Q: The target is a ketosteroid isomerase-like protein from the Terrabacteria group: MYTTATIAPNALADRLTAAISAADMATMREIYTQDAVIWHCTDAIEMSVDDLDNLLSAIGLVSSCTIDVHSRLITDVGFVQTQTNTYKLESGSEIVLRCALIVTVEEGLIARIDEYLDGSALAPLIEALPTE

The starting design is a 70-residue minibinder: SRMRRFRKLSKEYDKRMERLAKKLPPKLRREVLELWRYLVKIVEKLGGSTFLLDFVYIIMATAAIPLARQ

Computed backbone of the complex, before any changes:
């Protein structure tokens, strides 16, 4: 019997979204292929799951993340999802990033994510911080 | 090059973070600077993304400002 791999894209997307929001690296490691790549358009940086773990775990010490999913489209090879990631700091300040993910799925696991976002989204926030 | 831009920008943000951290009690100052420097090392290892550097700087600076006012 097929594993319920035929149903996987929506359920997999839900698991990914919840795991990123909660910084749940155990789930993250369950849903990615061994050699999965997370690519970010801003500097064309490719990350492994280990790289993502290091980054998200450290950021999670001082912030929390909420993800609002706006749209999801199931494709022949995975799914596309548009979303807003809100990073909230204990001060009450927020960083808001609007993202599009193009996700490739192999045998029910995420093999690649290509993430697109506005590379200039952070400039106003930098300009608002003191330079002394 | 990307790494050259990264190094230039990280030196500027280091100065800004040190100035913010000087406003903190010594124990908290040490903790904030240690986390900031760890995050910078992570971004450098990833190839020196200036977007990620901006991101981690905003998080750390924004976290440090309210603590300095306590």
């Amino acid at each position: 019997m097929y594993t319920t791999a035929t149903i996987a894209p929506n359920a997999l997307a839900d698991r990914l979204t919840a795991a990123i929001s909660a910084a749940d690296m155990a789930t993250m490691r369950e849903i990615y292929t061994q050699d999965a790549v997370i690519w970010h358009c801003t500097d064309a940086i490719e990350m492994s799951v280990d790289d993502l773990d290091n980054l998200l775990s450290a950021i999670g010490l001082v912030s929390s993340c909420t993800i609002d999913v706006h749209s999801r489209l199931i494709t022949d090879v995975g799914f596309v999802q548009t979303q807003t990631n809100t990073y909230k700091l204990e001060s009450g300040s927020e960083i808001v990033l609007r993202c599009a993910l193009i996700v490739t799925v192999e045998e029910g696991l995420i093999a690649r994510i290509d993430e697109y976002l506005d590379g200039s989204a952070l400039a106003p926030l930098i300009e608002a911080l003191p330079t002394e | 090059s990307r790494m050259r831009r990264f190094r230039k920008l990280s030196k500027e943000y280091d100065k800004r973070m040190e100035r913010l951290a000087k406003k903190l009690p010594p124990k908290l100052r040490r903790e904030v600077l240690e986390l900031w420097r760890y995050l910078v090392k992570i971004v450098e290892k990833l190839g020196g993304s200036t977007f990620l550097l901006d991101f981690v700087y905003i998080i750390m600076a924004t976290a440090a400002i309210p603590l300095a006012r306590q």

How does it sit on the target?

A: Binder helix 3 lies along a hydrophobic surface that includes target I95, L97, L122 and I126. Helix 2 meets the target helix running through D51 to L61, while helix 1 reaches target D43 and the C-terminal tail. All structures and outcomes here are computed by a model that predicts and judges the interface, with nothing measured in a lab.

Q: Binder Y13 grazes target I126. Is Y13L predicted to improve on the starting design, our reference?

A: No, it is a large predicted step backward. L13 has no stable contact, and binder S49 leaves target I45, although binder K23 gains a hydrogen bond to the backbone of target E132. These small shifts hardly explain the loss.

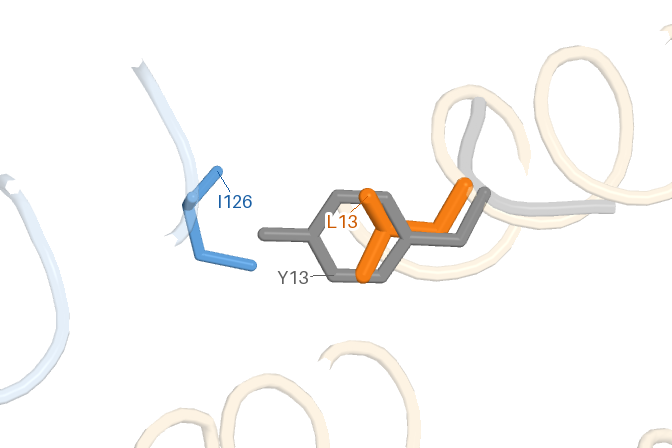
Y13L beside target I126, with the old side chain gray, the new one orange and target residues blue. The close-ups each come from a single predicted structure, whose polar contacts are dashed; some don't hold up in repeat predictions, and the text doesn't count them.

Q: Binder I59 rests against target I59, L89 and I95, while G47 and M60 brush target I45 and V62, respectively. How would you characterise G47N+I59Q+M60Y?

A: Very unfavourable for predicted binding. The model cannot place this candidate reliably. A polar glutamine among hydrophobic residues may be costly, but the three replacements cannot be separated.

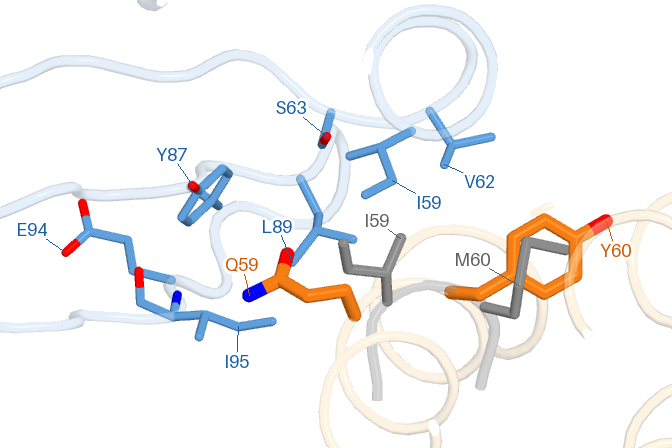
I59Q and M60Y overlaid on the reference pose, near target I59, V62, L89 and I95.

Q: Binder F51 contacts target T42, L97, L117, G119 and L122; L52 skims target L55; and F55 meets target I59, Y87, I95, L97 and L122. Does F51W+L52E+F55H disrupt association?

A: Yes, severely, in the prediction. No dependable binding arrangement emerges. Extra bulk, charge and polarity together probably suit this oily surface poorly.

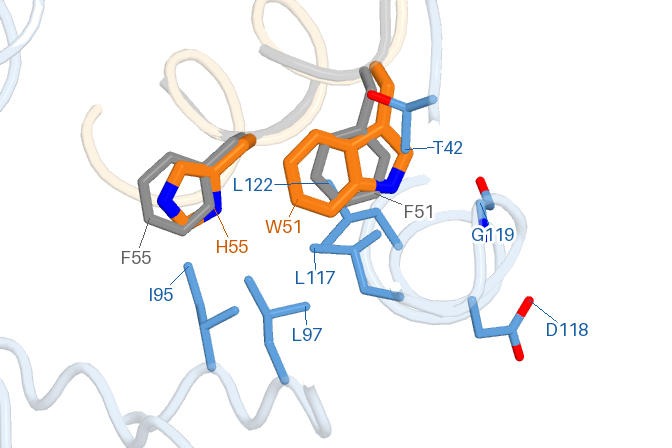
F51W and F55H overlaid on the reference pose, near target T42, I95, L97, L117 and L122.

Q: Binder Y13 lies at the edge of target I126, R19 hydrogen-bonds to the backbone of target T131 and touches E132, and D54 leans on target L122 and I126. Could Y13I+R19N+D54Y cost some grip?

A: Yes, the modelled grip loosens greatly. I13 has no lasting contact, N19 keeps only target E132, and Y54 only target I126. Losing binder Y13 may contribute, given the Y13L result.

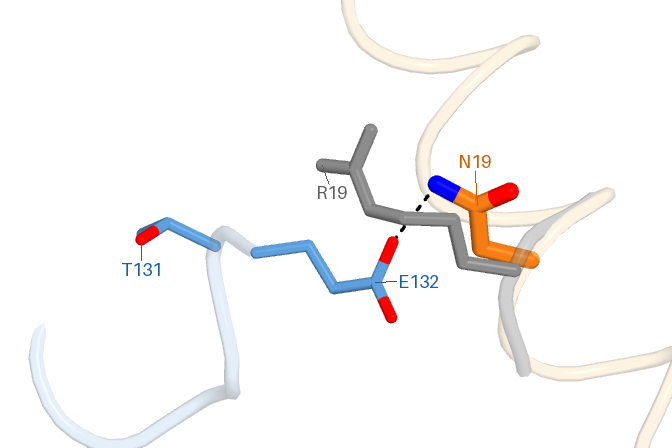
R19N beside target T131 and E132.

Q: Binder S1 has no regular partner, F55 sits in its hydrophobic patch, and I65 touches target P130. Does S1Q+F55L+I65R bind less or more avidly than the reference?

A: Much less avidly, by prediction. Q1 stays free and R65 still reaches target P130, but the new leucine retains only target I95 and L122. Reduced coverage of the patch plausibly outweighs the contacts gained by binder R2 and K23.

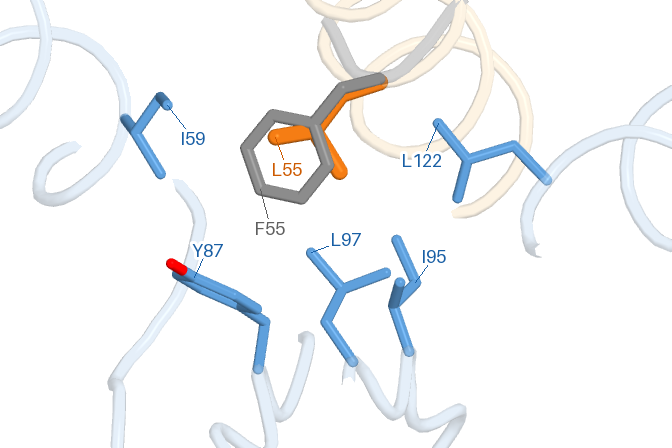
F55L among target I59, Y87, I95, L97 and L122.

Q: Binder L39 sits against target A58. What affinity change is expected for L39Q?

A: A large predicted decrease, with no trustworthy pose. Alanine's methyl group offers an amide no hydrogen-bond partner, so this spot probably needs a nonpolar residue, perhaps for the binder's own fold too.

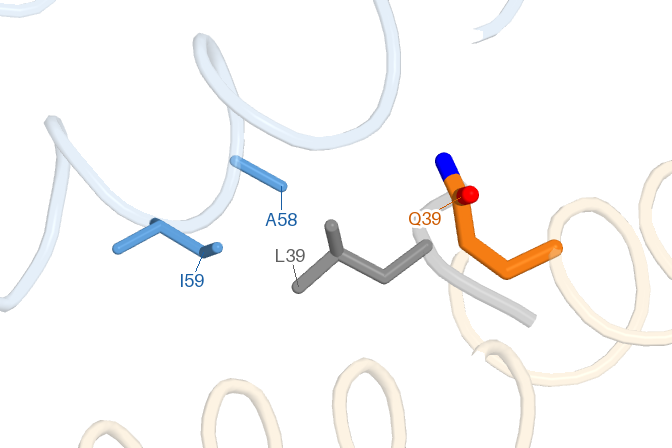
L39Q beside target A58 and I59.

Q: Binder R5 forms a salt bridge with target D43. Is R5T predicted to be an improvement?

A: No, it comes out roughly equal and is not kept. T5 makes no persistent contact, and binder S49 loses target I45. The bridge appears dispensable, perhaps because binder R2, S49 and T50 also hold target D43.

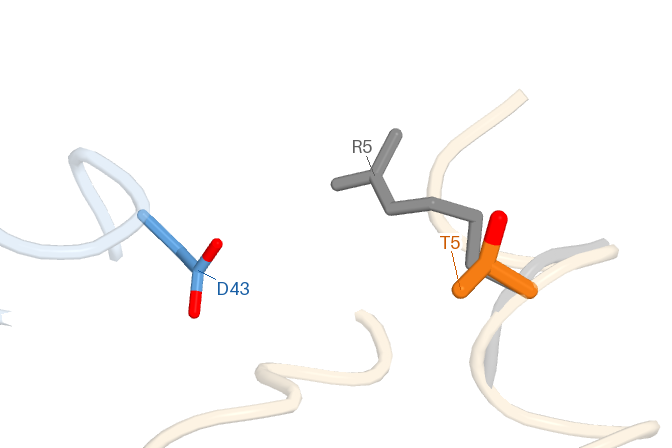
R5T beside target D43.

Q: Back to binder R19, which engages target T131 and E132. What is the effect of R19N alone?

A: Neutral: predicted binding is about the same, and the reference stands. N19 touches target E132 but loses the hydrogen bond to T131. That suggests the earlier triple suffers from Y13I, D54Y or the combination.

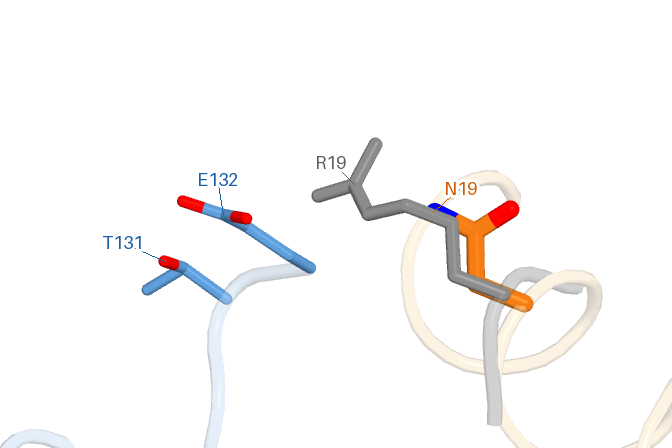
R19N near target T131 and E132.

Q: Binder L35 touches target L61, L46 touches target M47 and D51, and P66 touches target S91. Does L35Y+L46P+P66W disrupt association?

A: No, predicted association is promoted, and this candidate becomes the reference. Y35 hydrogen-bonds to the backbone of target A58, P46 adds target I45, and W66 adds target E90. Elsewhere, binder R2 and K23 gain contacts while binder Y38 and I59 lose some. The aromatics' longer reach may help, but no single replacement can take the credit.

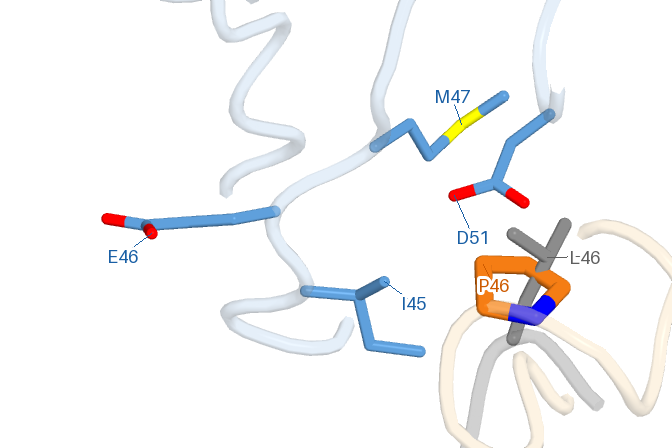
L46P beside target I45, E46, M47 and D51.

Q: Here binder K45 forms a salt bridge with target D51, F55 occupies its patch, and I65 meets target P130. Could K45E+F55M+I65S weaken the grip?

A: Yes, the computed grip loosens sharply. E45 puts a negative charge near target D51, M55 keeps only target Y87 and L97, and S65 scarcely reaches target P130. Binder R16, F51 and D54 also lose contacts. Repulsion and thinner packing may both contribute.

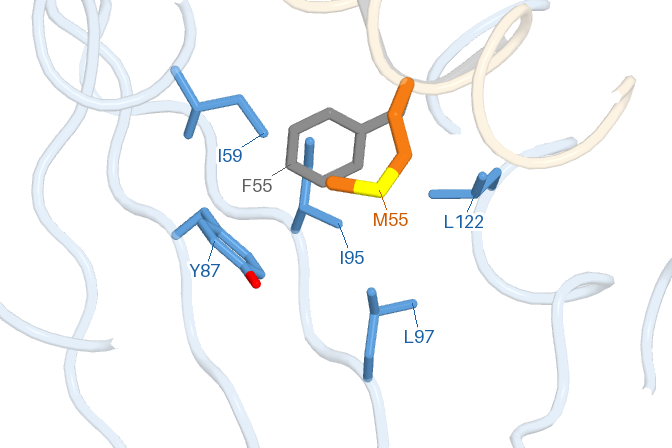
F55M among target I59, Y87, I95, L97 and L122.

Q: Binder F51 now lies against target L97, L117, G119 and L122, and its backbone hydrogen-bonds to target D43. Does F51I bind less or more avidly?

A: Less avidly, the model predicts. I51 makes only glancing contacts, and binder R2 loses target I45. The shorter, branched side chain seems unable to span the space the ring fills.

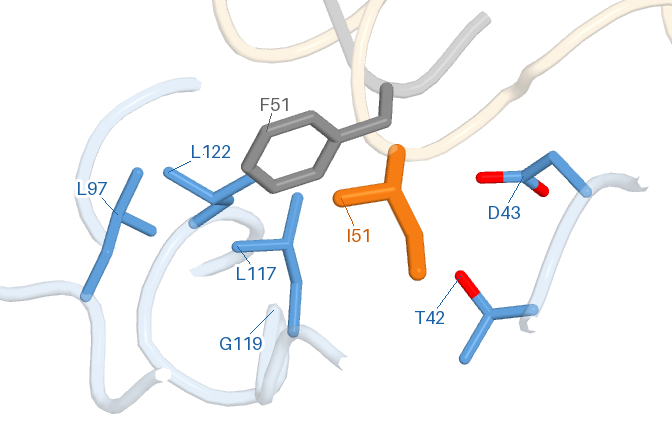
F51I among target T42, D43, L97, L117, G119 and L122.

Q: Binder F55 still contacts target I59, Y87, I95, L97 and L122. What is the expected affinity change for F55Y?

A: A steep predicted decrease. Y55 loses target L97 and L122, and binder F51 loses its backbone bond to target D43. Only a hydroxyl is added, so the patch probably lacks room or a polar partner for it.

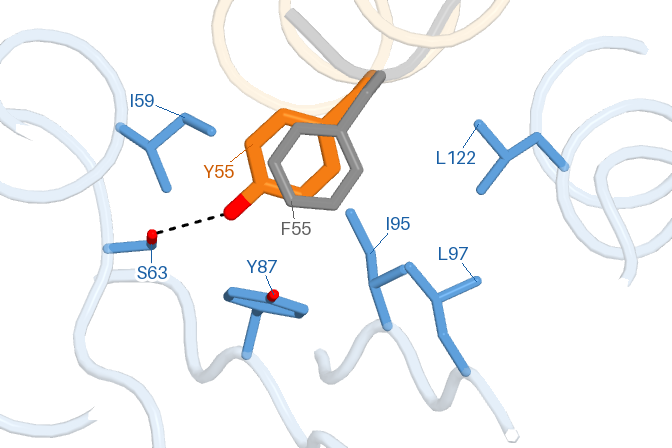
F55Y among target I59, S63, Y87, I95, L97 and L122.

Q: Binder R16 touches target T131, K23 hydrogen-bonds to the backbone of target E132, and Y38 grazes target A58. Is R16A+K23R+Y38I predicted to beat the reference?

A: No, it is a long step backward in the model. With no reliable pose, the contacts cannot show which replacement matters.

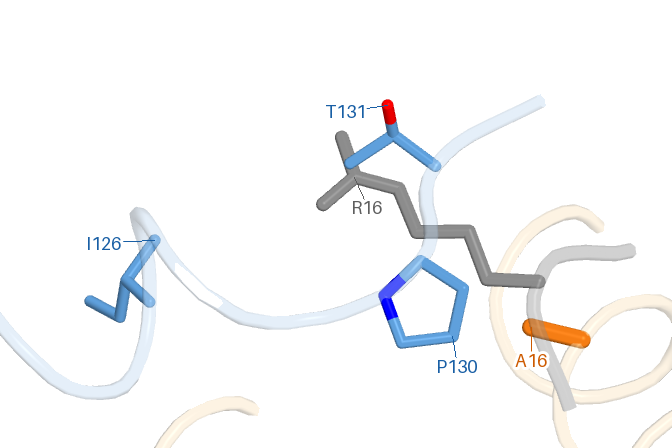
R16A near target I126, P130 and T131.

Q: Binder R19 engages target T131 and E132, L52 now rests on target M47 and L55, and F55 fills its patch. How would you characterise R19H+L52F+F55E?

A: Strongly unfavourable for predicted binding. The candidate finds no convincing placement. Burying glutamate's charge is a likely cause, consistent with the other candidates that replace binder F55, though it is not isolated here.

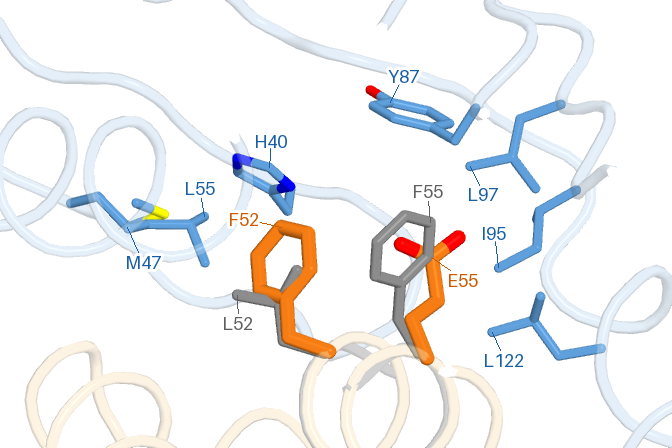
F55E and L52F overlaid on the reference pose, near target M47, L55, Y87, I95 and L97.

Q: Binder P46 contacts target I45, M47 and D51. Does P46S disrupt association?

A: No, predicted association is greatly promoted, making this the new reference. S46 keeps target M47 and D51, and binder V56 gains target I59, while binder Y13 and K23 lose their contacts. Proline lacks a backbone NH and constrains a helix, so serine may let the end of helix 2 settle better. The contacts alone do not explain so large a gain.

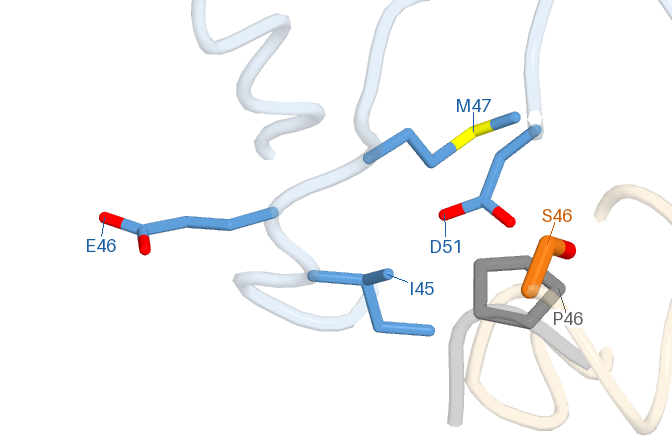
P46S beside target I45, E46, M47 and D51.

Q: Binder D54 leans on target L122 and I126. Could D54K cost some grip?

A: No, the predicted grip stays about as before, and the reference keeps D54. K54 touches the same pair; binder L20 gains a contact while R2 and A61 lose some. Charge seems to matter little at this position.

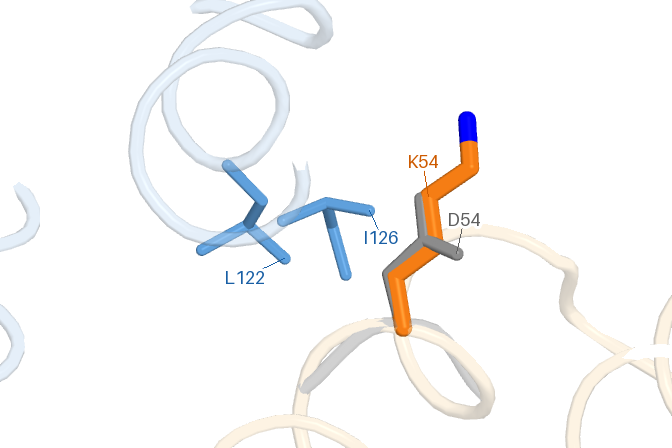
D54K beside target L122 and I126.

Q: Which design is best overall?

A: The one carrying L35Y+L46S+P66W relative to the start, which is predicted to bind far better, with a confidently modelled interface: SRMRRFRKLSKEYDKRMERLAKKLPPKLRREVLEYWRYLVKIVEKSGGSTFLLDFVYIIMATAAIWLARQ

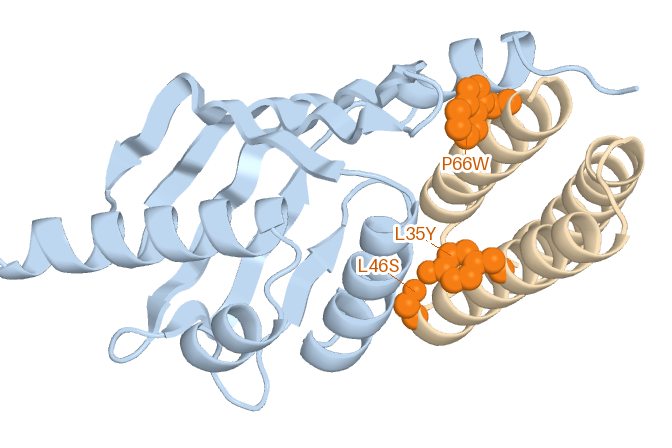
The final complex, with the target pale blue, the binder pale orange and side chains that differ from the start as orange spheres.

Q: What does this target want from a binder?

A: The predictions favor a hydrophobic face on helix 3, with phenylalanine at binder positions 51 and 55 covering the surface around target L97 and L122, and binder I58 and I59 alongside. They also favor nonpolar L39 against target A58, and retaining binder Y13 despite its scant contact. At binder 46, serine is much preferred to proline. The aromatics at binder 35 and 66 belong to the best design, though their separate contributions are unknown.

Binder positions 5, 19 and 54 each tolerate the one polar or charged replacement tried alone there. The predictions argue against isoleucine at binder 51, glutamine at 39 and even an added hydroxyl at 55. Less directly, through combined replacements, they discourage smaller or charged residues at binder 55 and a negative charge facing target D51.